Our target is thioredoxin-2 from Drosophila yakuba: MVYQIKDKADLNGQLTKASGKLVVLDFFATWCGPCKMISPKLAELSTQYADTVVVLKVDVDECEDIAMEYNISSMPTFVFLKNGVKVEEFAGANAQRLEDVIKANI

Our starting binder is a nanobody: QLQLVETGGGLVKPGGSLRLSCVVSGFNVNIYVMAWVRQAPGKELEWVSSILAFAGDIYYEDSVKGRFTISTDNAKNTLYLQMSSLKPEDTAVYYCARYKGDPFYDLDAITHWGQGTQVTVSS

In silico complex, binder last:
Amino acid sequence: MVYQIKDKADLNGQLTKASGKLVVLDFFATWCGPCKMISPKLAELSTQYADTVVVLKVDVDECEDIAMEYNISSMPTFVFLKNGVKVEEFAGANAQRLEDVIKANI
Amino acid sequence: QLQLVETGGGLVKPGGSLRLSCVVSGFNVNIYVMAWVRQAPGKELEWVSSILAFAGDIYYEDSVKGRFTISTDNAKNTLYLQMSSLKPEDTAVYYCARYKGDPFYDLDAITHWGQGTQVTVSS
């Protein structure tokens, strides 16, 4: 299931709700071409692994504070969390790596 | 708080050079469309240059191409405008700006402005 984060409080609530699952944070912008290109694959993976993965999207234009906190310097950037701890992070629209990291951490 | 603070303006003779700096806090300059916009006395705001640093996208208004260079220093979270071969018509208040979204030249898309720094090109 893909959910777009509204603010920092919403992010904290969603992270608590996702306890025990792999969280994929997708840092994106609506004007980012590579972000748009990988979006269908991310939606597919969120459905395929719905029991074990939560996908949270963070729009960097709406959530500057979250993007700053995570030191985002390129887009898209995917941050993978399990029980509040980062297990992996990478930037770029690499669909195969996105799937590989998910499989390795569920 | 989001802040954009310009420095580096001043008085320079025609043909001279200046480097403007814009120190940013509250967001990372590398992932947003950043711009320089100027306003000459009695004139409307004029877009000068834009950069999206992580993507390598750089654009210039025609009258400054070849004379001005926009850049960022990611470690200092700072936007620069290196101005060379300055002309009296470059006299203006120069603003550092951040766009929301993508058009690089549409001033209505600017969501954040600095306070401006004065550049005066005069004999």

Every structure and outcome here is computed, with no experiment behind it. Numbering runs sequentially along each chain, and residues are the binder's unless I assign them to the target.

The site is mostly loops. The target offers a largely nonpolar patch of Trp31, Cys32, Pro34, Val60 and Met75, an acidic edge at Asp61 and Glu64, and accessible backbone along Ile72 to Ser74. Our CDR1 meets that stretch and target Val60, CDR2 covers target Trp31, and CDR3 reaches the acids.

## Step 1: Positions 27, 32, 98

We begin with Phe27→Trp + Tyr32→Ile + Arg98→Asn. Phe27 grazes target Met68, Tyr32 rests on target Val60 and hydrogen-bonds to its backbone, and Arg98 pairs with target Asp61 and Glu64. The predicted consequence is greatly weakened binding. No reliable pose emerges, plausibly because a hydrogen bond and two salt bridges go at once.

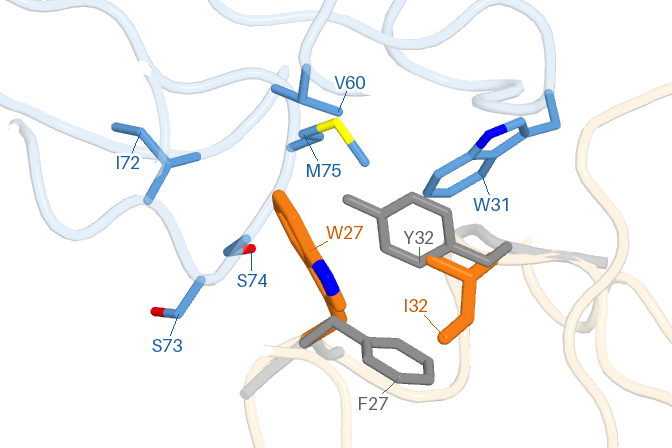
Phe27→Trp + Tyr32→Ile near target Val60 and Ser73, with the old binder overlaid on the new pose, old side chains gray, new ones orange and target residues blue. In every panel, a dashed line is a polar contact in that particular model; the text goes by what most predictions agree on, which may be fewer bonds.

## Step 2: Positions 30, 32, 105

Next comes Asn30→Gly + Tyr32→Arg + Tyr105→Ile. Asn30 and Tyr32 hydrogen-bond to the target backbone at Ser73 and Val60; Tyr105 has no steady contact. For predicted binding, the combination is detrimental. Arg32 keeps the backbone bond and bridges to target Asp61 and Glu64, but Arg98 and Lys100 each lose a salt bridge, and positions 28 and 30 lose their backbone bonds. Those losses may outweigh the gain.

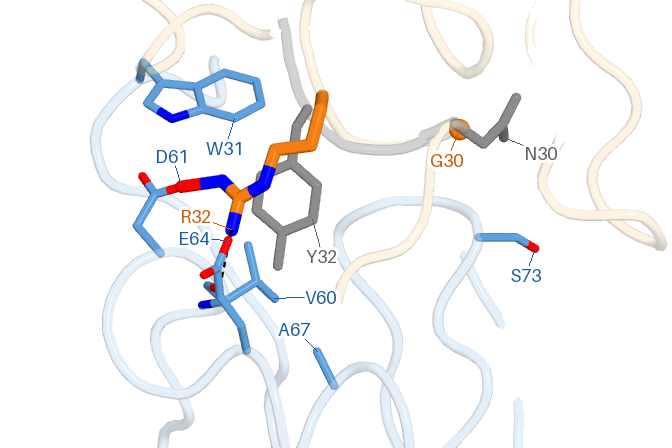
Tyr32→Arg + Asn30→Gly with target Val60, Asp61, Glu64 and Ser73.

## Step 3: Positions 28, 30, 32

Asn28→Leu + Asn30→Leu + Tyr32→Lys replaces the residues bonded to the target backbone at Ile72, Ser73 and Val60. The prediction is a far poorer binder than the incumbent, still our starting design. Its placement is uncertain, perhaps because leucine side chains cannot hydrogen-bond.

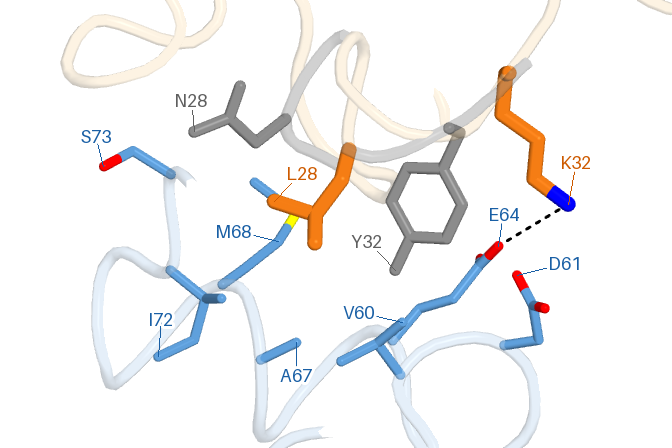
Tyr32→Lys + Asn28→Leu with target Val60, Glu64 and Ile72.

## Step 4: Positions 32, 52

Take Tyr32→Ile + Leu52→Tyr, where the old residues lie against target Val60 and Trp31, respectively. The modelled complex appears much less stable, with no convincing arrangement. Isoleucine lacks the hydrogen-bonding hydroxyl, and Tyr52 may crowd the target's tryptophan.

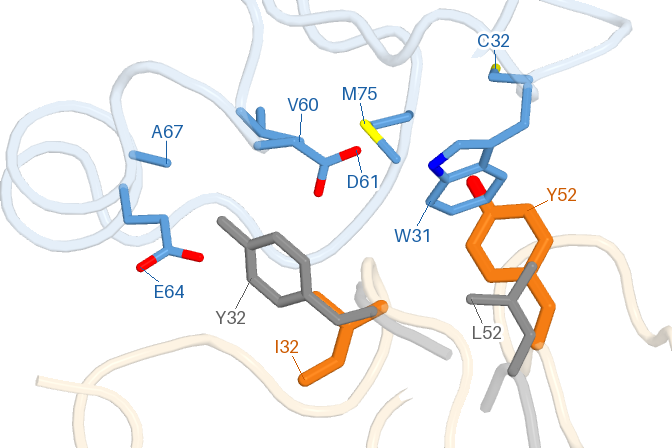
Tyr32→Ile + Leu52→Tyr with target Trp31 and Val60.

## Step 5: Positions 28, 32, 54

Asn28→Val + Tyr32→Phe + Phe54→Ser changes two partners of the target backbone, plus a ring nestled against target Trp31, Ser74 and Met75. Here predicted binding gets much worse. The binder finds no dependable position, possibly because it surrenders polar anchors and hydrophobic cover together.

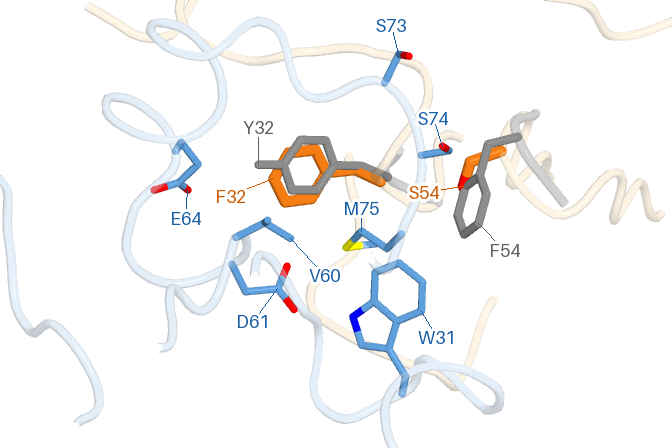
Tyr32→Phe + Phe54→Ser with target Trp31, Val60 and Met75.

## Step 6: Positions 32, 55, 108

Now consider Tyr32→Arg + Ala55→Leu + Asp108→Ser. Only Tyr32 has a steady partner, target Val60. Following these replacements, the binder is expected to bind more tightly, and it becomes the incumbent.

Arg32 keeps the backbone bond and adds salt bridges to target Asp61 and Glu64, while Leu55 reaches target Pro34 and Ile31 gains target Met75. Asn28 and Asn30 lose their backbone bonds, and Arg98 releases target Asp61. Arginine suits an acidic edge, and leucine a proline ring, but Arg32 also appears in step 2's setback, so the credit stays with the combination.

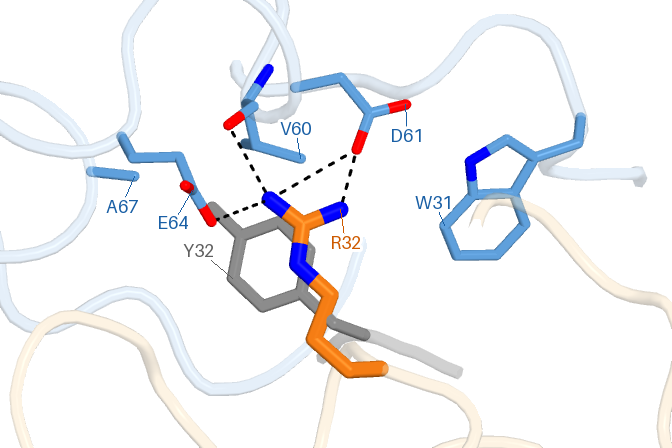
Tyr32→Arg with target Val60, Asp61 and Glu64.

## Step 7: Positions 54, 102

Phe54→Met + Asp102→Pro alters two neighbours of target Trp31, the first packed against it, the second just brushing it. The computed consequence is weakened binding. Pro102 settles against that tryptophan, while Met54 retains target Trp31 and Met75 but loses Ser74. Ile31 also leaves target Val60. A flexible chain may fill this space less well than a ring.

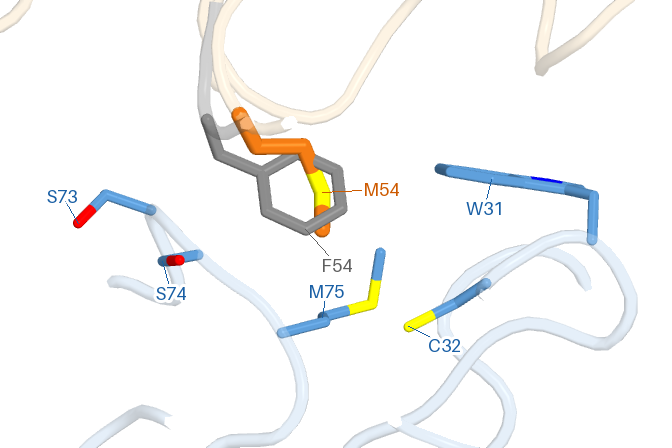
Phe54→Met with target Trp31, Ser74 and Met75.

## Step 8: Positions 29, 57, 99

Val29→Ile + Asp57→Lys + Tyr99→Leu involves residues with no lasting target contact. For predicted binding, this is roughly neutral, and the incumbent stays. The new side chains also remain off the target, which probably explains why even a charge reversal is tolerated.

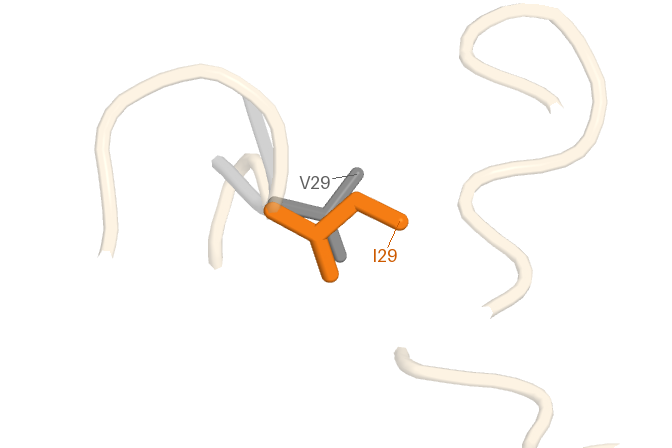
Val29→Ile, with no target residue near enough to draw.

## Step 9: Positions 31, 55

On to Ile31→Asn + Leu55→Tyr. Ile31 sits among target Val60, Ser73, Ser74 and Met75, and Leu55 against target Pro34. This is predicted to be a far poorer binder, without a trustworthy pose. An amide may be too polar for Ile31's niche, or tyrosine too bulky at 55.

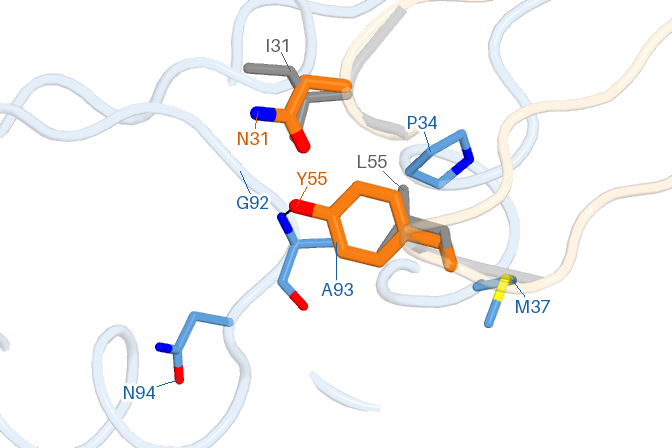
Leu55→Tyr + Ile31→Asn near target Pro34, Met37 and Ala93, with the old binder overlaid on the new pose.

## Step 10: Positions 28, 30, 102

With Asn28→Trp + Asn30→Thr + Asp102→Trp, we replace two contacts with target Ser73 and a faint one with target Trp31. The modelled complex appears far less stable. Yet Trp28 reaches target Met68 and Asn71, Thr30 bonds to the backbone of target Ser73, and Trp102 meets target Trp31. Ile31 does lose target Val60, but so it does in neutral step 8; the contacts don't explain this drop.

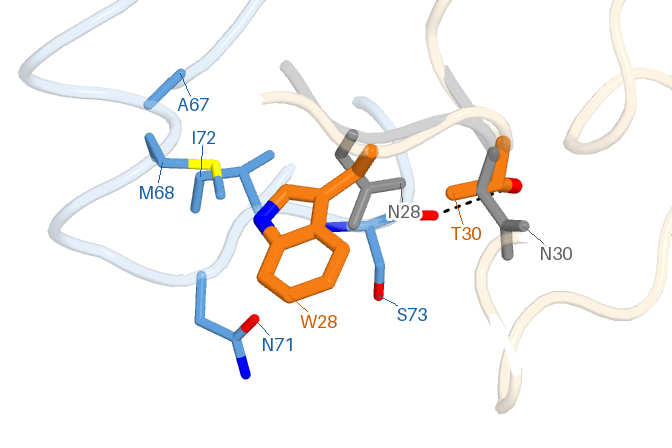
Asn28→Trp + Asn30→Thr with target Met68, Asn71 and Ser73.

## Step 11: Positions 32, 54, 101

Next is Arg32→Lys + Phe54→Met + Gly101→Trp. Arg32 holds the target's acids, Phe54 covers its nonpolar patch, and Gly101 skims its Trp31. Predicted binding gets much worse, and the docking is unresolved. Lysine keeps the charge but may miss arginine's hydrogen-bond geometry, and tryptophan may not fit where glycine does.

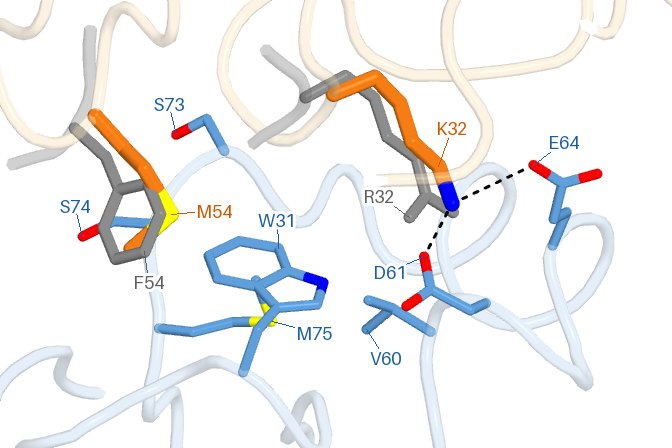
Phe54→Met + Arg32→Lys with target Trp31, Asp61, Glu64 and Met75.

## Step 12: Positions 31, 32, 54

Ile31→Ser + Arg32→Ile + Phe54→Ile changes residues that together span target Trp31, Val60, Met75 and the acids. This binder is expected to bind far less tightly. No clear pose forms, presumably because both packing and charge pairing suffer.

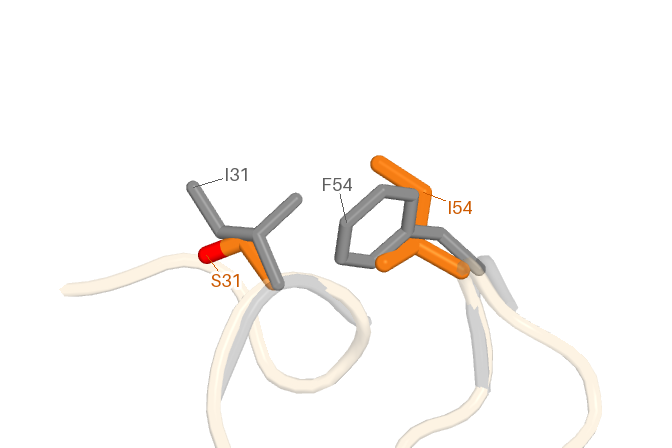
Ile31→Ser + Phe54→Ile, with the old binder overlaid on the new pose and no target residue near enough to draw.

## Step 13: Positions 32, 55

Arg32→Phe + Leu55→Ile replaces the partners of the target's acidic edge and Pro34. The predicted consequence is sharply weakened binding. Phe32 touches target Val60 and Asp61 without salt bridges or a backbone bond, and Ile55 loses target Pro34. Asn28, Asn30 and Arg98 recover their original polar contacts, apparently too little compensation.

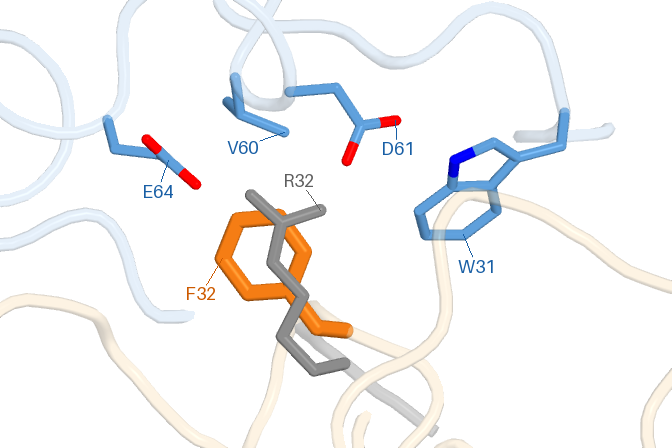
Arg32→Phe with target Val60, Asp61 and Glu64.

## Step 14: Positions 30, 54

In Asn30→Tyr + Phe54→Asn, the outgoing residues contact target Ser73 and the nonpolar patch. For predicted binding, the pair is severely detrimental. The binder cannot be placed reliably; a small amide is probably a poor substitute for Phe54's ring, though Tyr30 may contribute.

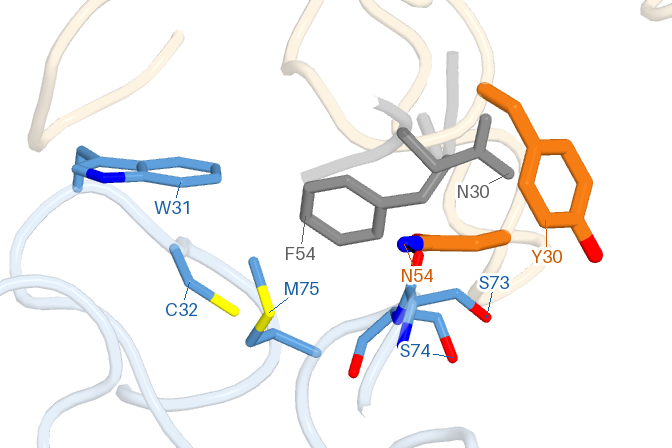
Phe54→Asn + Asn30→Tyr with target Trp31, Ser73 and Met75.

## Step 15: Positions 30, 102

Then comes Asn30→Gln + Asp102→Trp. Asn30 leans on target Ser73, and Asp102 grazes target Trp31. The prediction is a poorer binder than the incumbent. Gln30 keeps its partner and Trp102 packs against the target's tryptophan, so the contacts offer no clear reason.

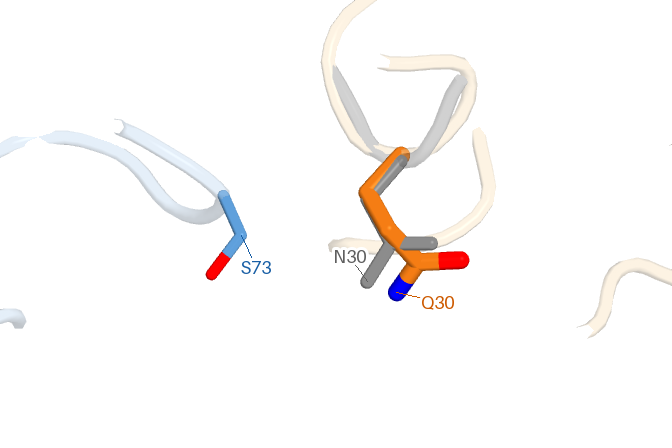
Asn30→Gln with target Ser73.

## Step 16: Positions 28, 30, 55

Asn28→Thr + Asn30→Phe + Leu55→Asp changes both asparagines beside target Ser73 and the leucine on target Pro34. The modelled complex appears much less stable and has no settled geometry. Placing a charge against proline could be costly, as could the bulk at 30.

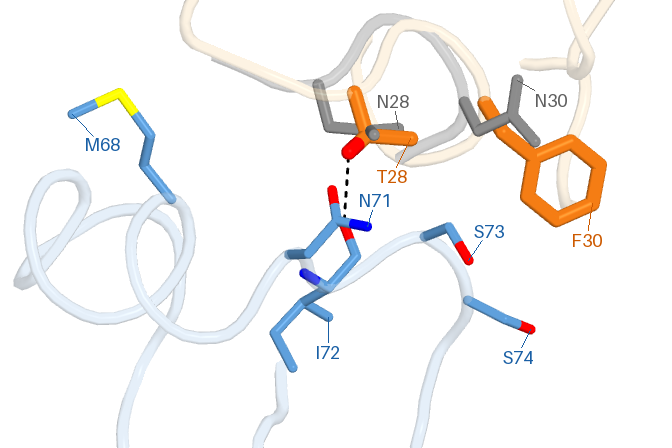
Asn28→Thr + Asn30→Phe with target Ile72 and Ser73.

## Step 17: Positions 28, 102

Asn28→Val + Asp102→Tyr revisits a contact with target Ser73 and the light touch on target Trp31. Predicted binding gets slightly better, making this the incumbent. Val28 keeps its partner, and Tyr102 lies against the target's tryptophan. Aromatic packing might help, although both Trp102 designs make that contact and fare worse.

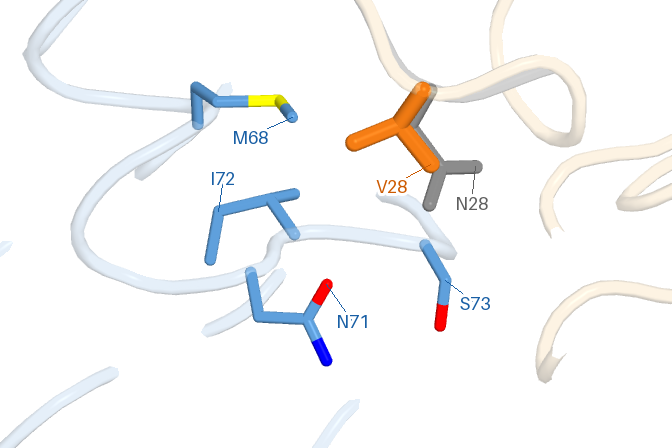
Asn28→Val with target Ile72 and Ser73.

## Step 18: Positions 28, 102, 103

Now take Val28→Asn + Tyr102→Asp + Pro103→Ser. Val28 touches target Ser73, Tyr102 touches target Trp31, and Pro103 has no steady partner. This binder is expected to bind far more tightly, and takes over as incumbent.

Asn28 and Asp102 hold the same partners, and Phe54 gains target Cys32. Because two replacements simply undo step 17, only Pro103→Ser separates this design from step 6's, which isolates its benefit. Ser103 itself makes no lasting target contact, so removing proline may let CDR3 settle more favorably.

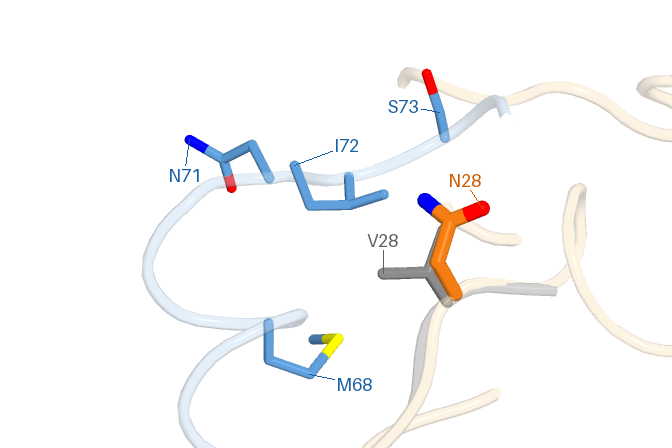
Val28→Asn with target Ile72 and Ser73.

## What this target wants

The best design comes from step 18 and carries Tyr32→Arg + Ala55→Leu + Pro103→Ser + Asp108→Ser, with predicted binding far better than at the start: QLQLVETGGGLVKPGGSLRLSCVVSGFNVNIRVMAWVRQAPGKELEWVSSILAFLGDIYYEDSVKGRFTISTDNAKNTLYLQMSSLKPEDTAVYYCARYKGDSFYDLSAITHWGQGTQVTVSS

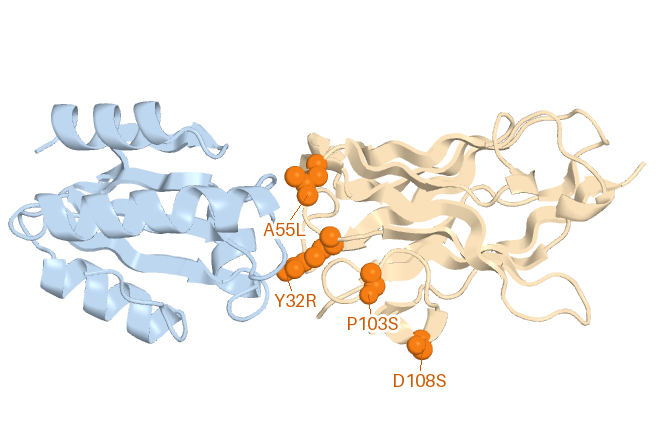
The final complex, with the target pale blue, the binder pale orange and side chains that differ from the start as orange spheres.

The predictions favor a hydrophobic centre: Ile31 against target Val60 and Met75, Leu52 and the Phe54 ring against target Trp31, and Leu55 on target Pro34. Beside it, they favor arginine at 32, joining the target's Val60 backbone to its Asp61 and Glu64, with support from Arg98. Modest side chains suffice at 28 and 30 beside target Ser73, aspartate serves at 102, and serine is preferred to proline at 103.

They disfavor polar residues at 31, losing the ring at 54, nonpolar residues at 32, and aromatic bulk at 30, although each warning rests on combined replacements. And they caution against adding large side chains simply to gain contacts, since the largest predicted improvement here comes from a residue that has no steady contact with the target.